User: A lone phenylalanine sits among the many charged and polar residues of this site on ribonuclease Y from Methanosarcinaceae.

The target sequence is: MISREKALQILKEEGCEEKVIAHCCVVSEVAVCLARKNIEAGRDVNVEFVEIGGLLHDLGRARSHGMDHAVIGAELAQKYNLDDAILKIIKKHIGAGLTPEEANYFGLPADDYMPRTWEEKIVAHADNIVKGDEVISLKKRLKILKERGVDKESRKRVKELAHEVDFETSDEMDDRIKDKSPVFIKK

The starting minibinder is: DEEDEEADLALLRRVLRRLFRDNERAFERMVRMLGNREYLRELVRFLRERGIEDEEAIFDFFAQIYGAAGGDGDAFAAALYYYMQA

This is the structural model for those sequences.
């Protein structure tokens, strides 16, 4: 397993912008917090896969800002001898995953883009509650999605994913995030 | 600034009018969404970062997205959002 420092080095070496790296760091920290809560709930979660998968989830933005960044990111990550589980986290992180119809619509290779493992679900959800380098509520994310024209079924999957892996999608969860590291402290 | 934003909005409205000439609902929806100045700024920044700056370049880009959507105006809005976001 590569270290956090190596993962950050990979992002820099491939040419990710500083704002992308900052975003990935926040997503990774949120995802690790979620992973620990899921473990407390009795789920088998590999925290190292969540941490590294969270750090690398947007690696493909070194090459593309389109929907294919998840696929490109997984391809770039292959050359660093990473566990296949991490490659799948990267590939499956868009929204609450992409249905076969959505993936085809976006011109992505035929493949499975739906989060299946706890690690995959946790990172995808963590990404949904981070805007730039700022943690936001699920309610705010759902409002943005609606205002930006994301369809009702896609928004429902985002909500269902959140309820599955983030047991505290209420105001109580927002307060706990604010009490964590400086990166997670938000008003 | 506001003058630049009004020029950007006018340019995007012309492109959207062409793109959705036969789909008034899609045109009105997108124009309403661009009334959100944060979204307008994000979209313009996104386009500039990719060198997609003049009317024909923007039209070609949006047409590619719209064609991939099968001419579905609702699918176009979602596709554009995901192109712009992680």

How do alanine in place of Gln64, tyrosine in place of Ala79 and histidine in place of Tyr81 change the binder?

Model: All structures and binding effects here come from computation, not experiment. The start is our reference, meaning the best design so far, and has no reliable pose to show contacts. This candidate comes out behind in the prediction. It also lacks a clear pose, so contacts cannot explain why.

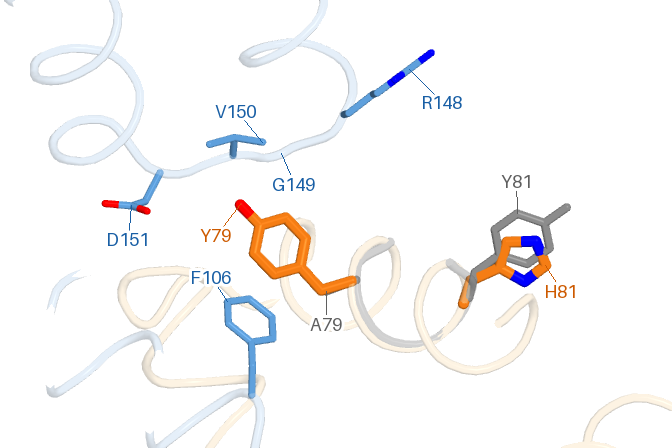
Edits at 79 and 81 near target Phe106 and Arg148, with the old binder laid onto the new pose, old side chains gray, new ones orange and target residues blue. The close-ups each come from a single predicted structure, whose polar contacts are dashed; the discussion ignores those that don't recur across predictions.

User: What about isoleucine in place of Met33, methionine in place of Ala78 and histidine in place of Tyr81?

Model: Computed binding goes up sharply, making this the reference. Binder Ile33 rests against target Arg148, and Met78 against target Phe106. Binder His81 meets target Leu145, Arg148 and Val150, hydrogen-bonding to the arginine. Together they probably anchor the binder on two patches of nonpolar surface.

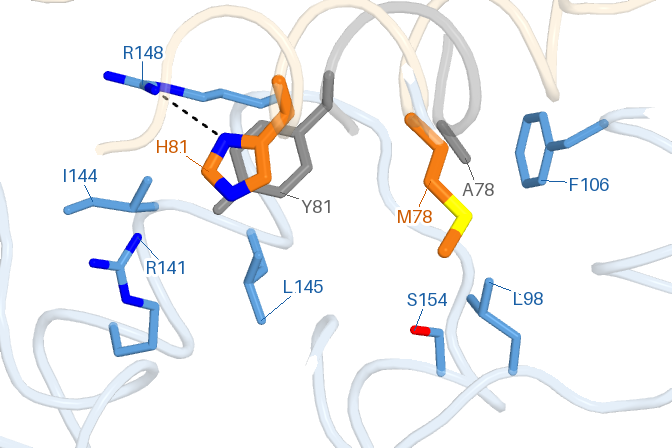
Edits at 78 and 81 near target Phe106, Leu145 and Arg148.

User: And going back, with alanine in place of Met78 and tyrosine in place of His81?

Model: That is expected to hurt greatly. Binder Ala78 loses target Phe106, while Tyr81 keeps the same packing partners but hydrogen-bonds to target Arg141 instead. Ile33 alone evidently cannot sustain the gain.

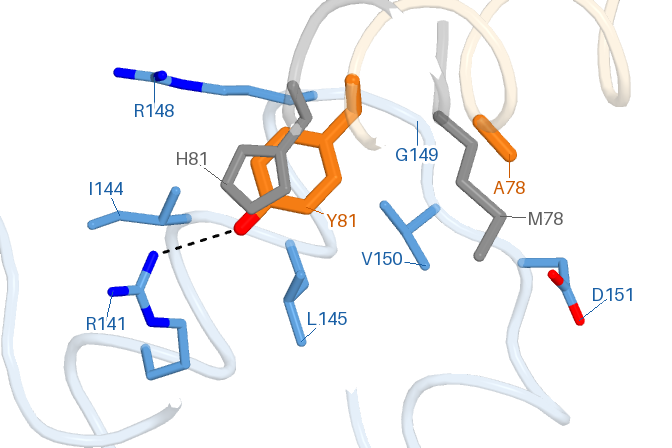
Edits at 78 and 81 near target Arg141, Arg148 and Val150.

User: Glutamine in place of Tyr39, tryptophan in place of Tyr82 and asparagine in place of Ala86?

Model: Binder Tyr39 touches target Arg148, Ala86 touches target Arg61, and Tyr82 nestles against target Met67, Ile94 and Gly95. The candidate is far less likely to bind, by the model. No dependable pose remains, perhaps because tryptophan overfills the tyrosine's space.

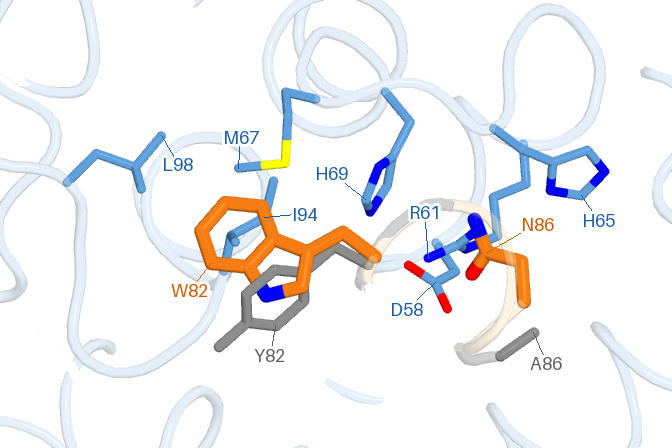
Edits at 82 and 86, laid onto the earlier pose, near target Arg61, Met67 and Ile94.

User: Threonine in place of Tyr83 and lysine in place of Gln85?

Model: Both old residues hydrogen-bond through their backbones to target Arg61, and Tyr83 lies against target His65 and Gly66. The pair comes out ahead in the prediction and becomes the reference. Thr83 hydrogen-bonds to the target's His65 backbone, and Lys85 forms a salt bridge with target Asp127. These links probably outweigh repulsion from target Arg141.

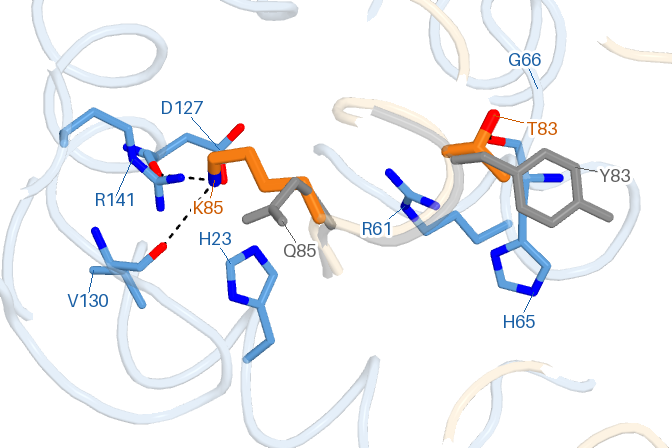
Edits at 83 and 85 near target His65, Asp127 and Arg141.

User: How about phenylalanine in place of Arg29 and valine in place of Ala86?

Model: Arg29 hydrogen-bonds to the target's Gly149 backbone, and Ala86 still touches target Arg61. Computed binding holds about level, so the reference stays. Phe29 trades that bond for packing, while Val86 adds target Val20 and a backbone bond to target Gly132. The changes may offset each other.

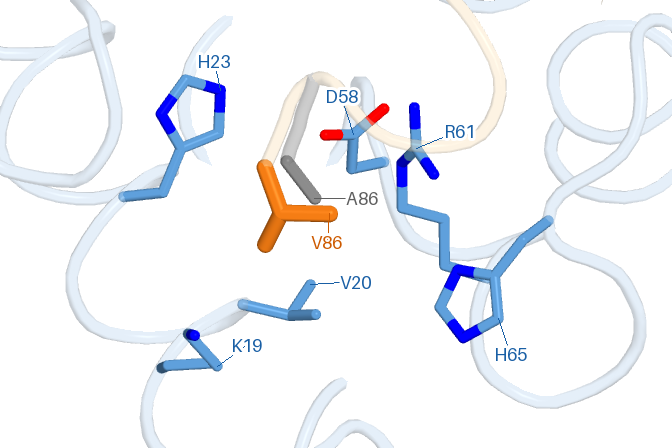
Valine in place of Ala86 near target Val20 and Arg61.

User: Phenylalanine in place of Arg50, glutamine in place of Ala69 and glutamate in place of Gly70?

Model: Arg50 pairs with target Glu17 and hydrogen-bonds to target His65; the others graze the area around target Tyr105. Computed binding goes down. Phe50 touches both of the arginine's partners but supplies neither charge nor hydrogen bond, a likely cost.

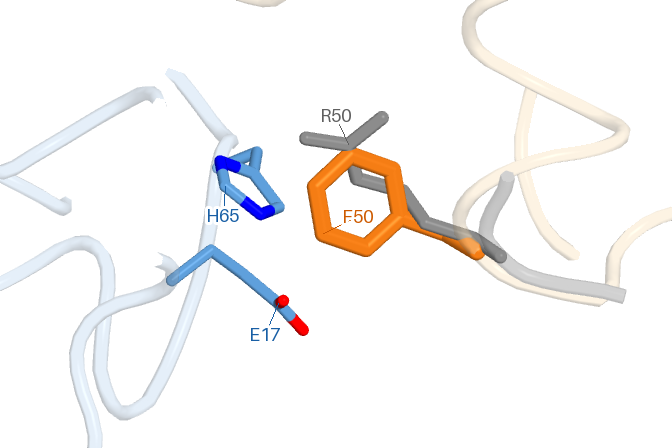
Phenylalanine in place of Arg50 near target Glu17 and His65.

User: Asparagine in place of Asp72, with valine in place of Ala86?

Model: Asp72 only brushes target Tyr105, and Ala86 meets target Arg61. The prediction is essentially unchanged. Asn72 stays peripheral and valine makes its extra contacts again, apparently to little effect.

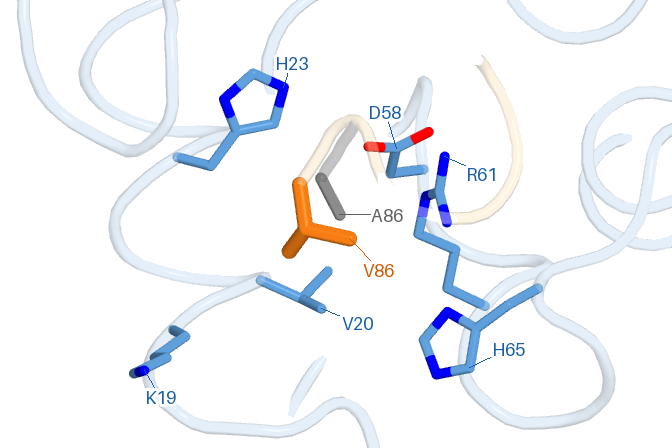
Valine in place of Ala86 near target Val20, His23 and Arg61.

User: Phenylalanine in place of Arg29 and tyrosine in place of Ala79?

Model: Arg29 bonds to target Gly149, and Ala79 sits against target Met67. These edits are expected to hurt. Tyr79 adds target Gly66 and Phe106, but binder Ala75 loses Phe106, suggesting that the ring displaces existing packing.

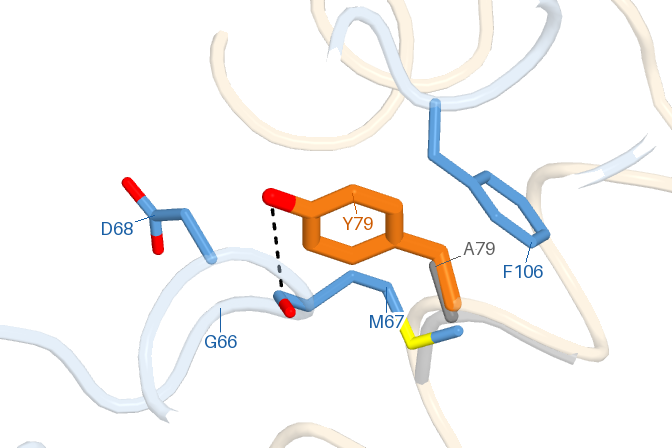
Tyrosine in place of Ala79 near target Gly66, Met67 and Phe106.

User: What of phenylalanine in place of Arg29, asparagine in place of Asp72 and proline in place of Ala86?

Model: Their current target partners are Gly149, Tyr105 (faintly) and Arg61. This candidate is about as likely to bind, by the model. Phe29 and Asn72 lean on the first two, while Pro86 reaches target His23 and Gly132. These positions seem tolerant.

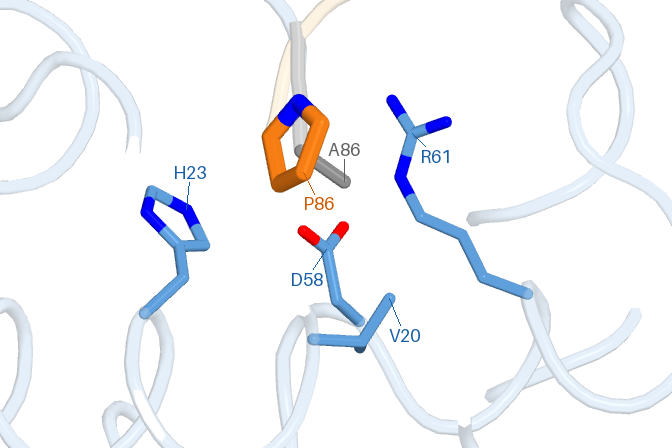
Proline in place of Ala86 near target His23 and Arg61.

User: Tryptophan in place of Phe46 and aspartate in place of Glu49?

Model: Phe46 lies against target His65, and Glu49 pairs with target Lys19. The prediction is roughly a tie. Both interactions survive, probably because each edit preserves the side chain's character.

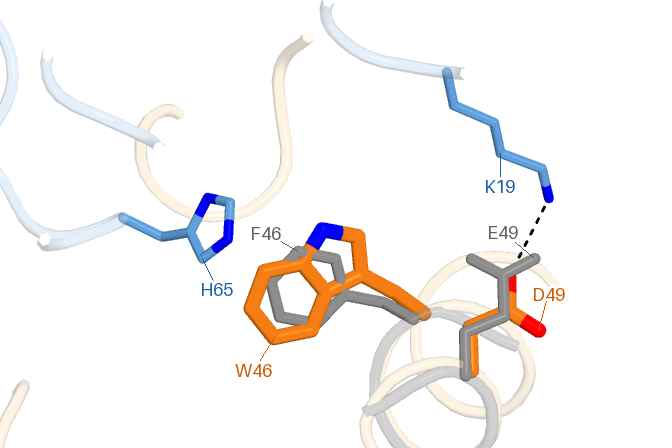
Edits at 46 and 49 near target Lys19 and His65.

User: Tryptophan in place of Arg29 and lysine in place of Glu49?

Model: The old residues hold target Gly149 and Lys19, respectively. Computed binding drops steeply. Trp29 moves to the patch around target Met67 and Phe106, and Lys49 has no lasting contact. Putting a positive charge opposite target Lys19 is a plausible cause.

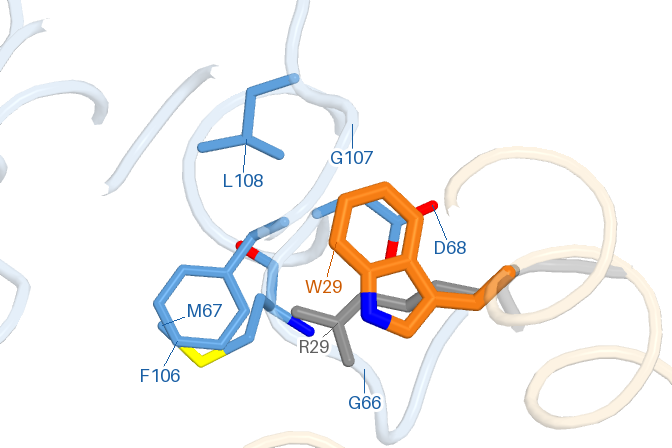
Tryptophan in place of Arg29 near target Met67 and Phe106, with the old binder laid onto the new pose.

User: Aspartate in place of Asn23, tyrosine in place of Arg29 and tyrosine in place of His81?

Model: Asn23 has no regular partner, Arg29 bonds to target Gly149, and His81 to target Arg148. The candidate comes out about even in the prediction and is not kept. It docks differently: Asp23 meets target His65, and both tyrosines reach target Phe106. New contacts may compensate for old, so this says little about the reference pose.

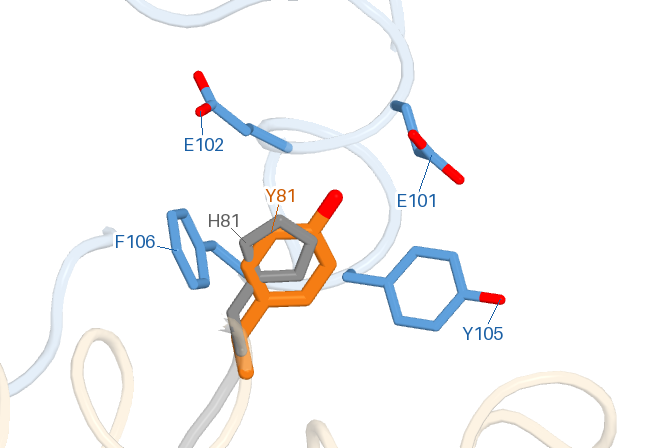
Tyrosine in place of His81 near target Glu101, Tyr105 and Phe106, with the old binder laid onto the new pose.

User: Threonine in place of Ala75, histidine in place of Tyr82 and leucine in place of Thr83?

Model: On the target, these touch Phe106, the Met67 and Ile94 patch, and His65, respectively. The edits are expected to hurt badly, and the pose becomes uncertain. A smaller ring at 82 or the loss of threonine's hydroxyl could contribute.

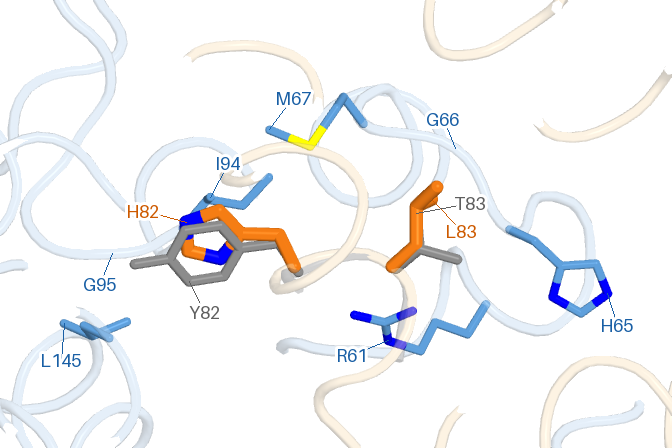
Edits at 82 and 83 near target His65, Met67 and Ile94.

User: How do tyrosine in place of Ile33, leucine in place of Phe46 and tryptophan in place of Ala79 fare?

Model: The originals contact target Arg148, His65 and Met67, in that order. This candidate falls far behind in the prediction. Tyr33 keeps its partner, Leu46 loses its own, and Trp79 spreads to target Phe106. Crowding at 79 is again a suspect, though never tested alone.

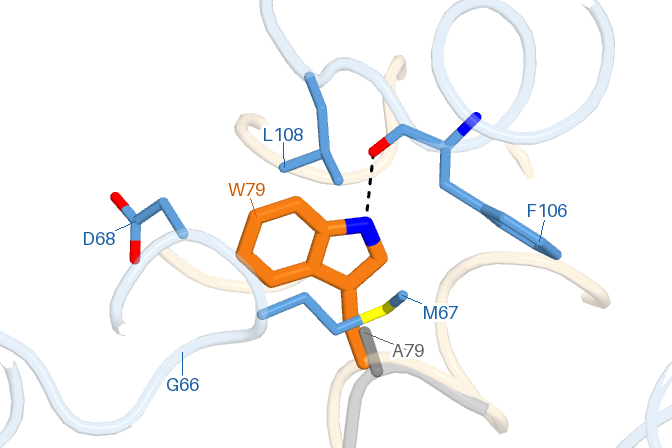
Tryptophan in place of Ala79 near target Met67, Asp68 and Phe106.

User: Arginine in place of Met78, leucine in place of Tyr82 and phenylalanine in place of Lys85?

Model: Their target partners include Phe106, Ile94 and Asp127, respectively. Binding is much less likely, by the model, with no trustworthy pose. Disturbing two packing sites and a salt bridge together is probably too much.

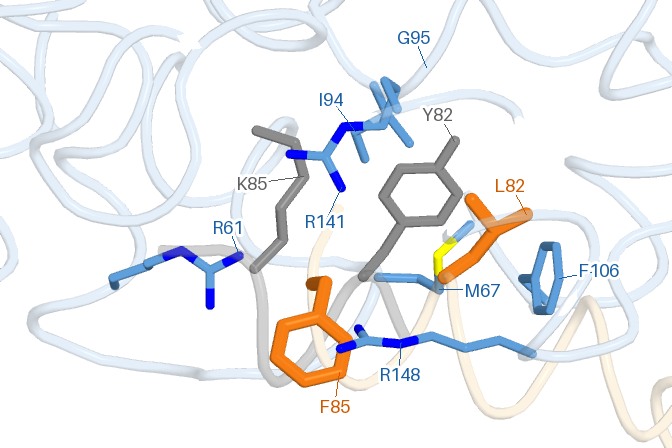
Edits at 82 and 85 near target Met67, Ile94 and Arg141.

User: Alanine in place of Ile33 and glutamine in place of Lys85?

Model: Ile33 touches target Arg148, and Lys85 pairs with target Asp127. Computed binding goes down. Both partners remain, but alanine offers less surface and glutamine gives hydrogen bonds without a salt bridge. Either could explain it.

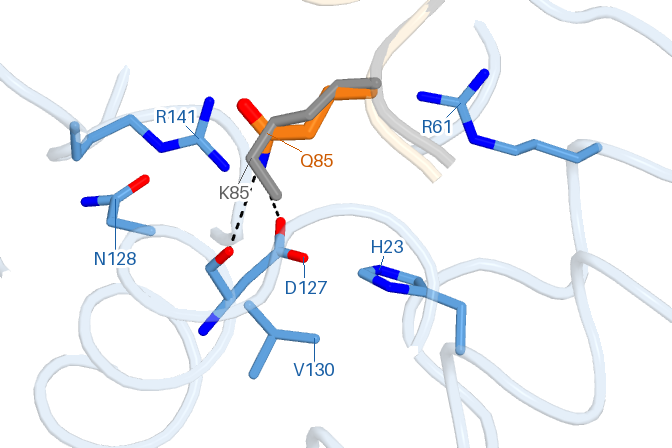
Glutamine in place of Lys85 near target Arg61, Asp127 and Arg141.

User: Glutamate in place of Ile33 and methionine in place of Glu38?

Model: Ile33 leans on target Arg148, while Glu38 forms a salt bridge with target Lys131. The candidate comes out far behind in the prediction. Glu33 still touches the arginine, but Met38 finds no stable partner. The lost bridge and a charge at a nonpolar contact may both matter.

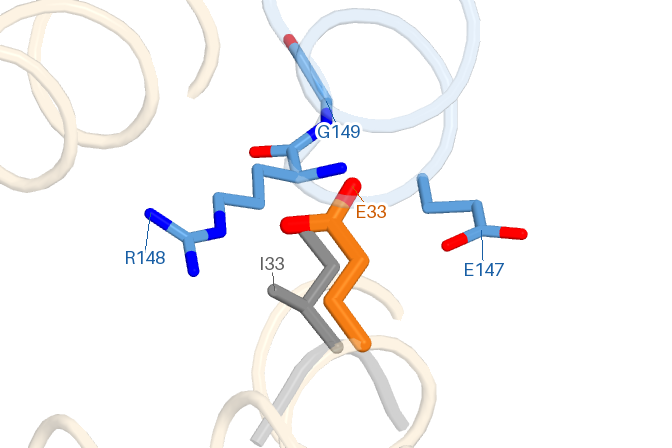
Glutamate in place of Ile33 near target Glu147 and Arg148.

User: Which design is best overall, and what does this target want?

Model: The reference carrying Ile33, Met78, His81, Thr83 and Lys85 is far ahead of the start in the prediction, with a confidently modelled interface.

Its sequence is: DEEDEEADLALLRRVLRRLFRDNERAFERMVRILGNREYLRELVRFLRERGIEDEEAIFDFFAQIYGAAGGDGDAFAMALHYTMKA

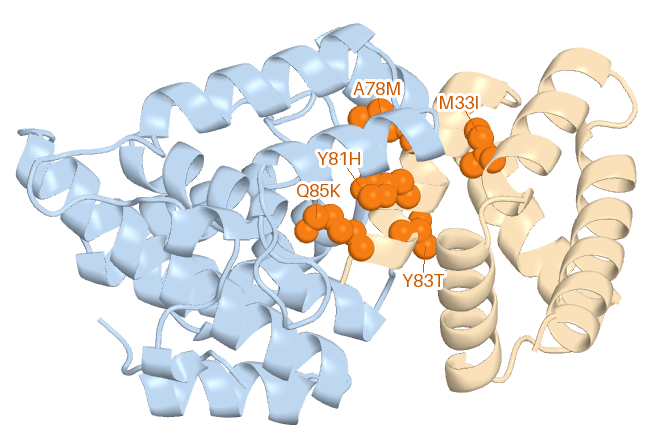
The final complex, with the target pale blue, the binder pale orange and side chains that differ from the start as orange spheres.

The predictions favor an interface built on the binder's last helix: nonpolar Met78 against target Phe106, His81 packing and hydrogen-bonding at target Arg148, and Tyr82 against target Met67 and Ile94. Small, polar Thr83 suits target His65, and positive Lys85 suits target Asp127.

On neighboring helices, they favor nonpolar Ile33 against target Arg148 and an aromatic residue at 46 beside target His65. Charges are complementary, with acids at 38, 42 and 49 facing target Lys131, Arg148 and Lys19, and Arg50 facing target Glu17.

They disfavor large rings at binder position 79, replacing Tyr82 and breaking those charge pairs, while 72 and 86 look more forgiving. Because the edits come in groups, each residue's individual role remains an inference.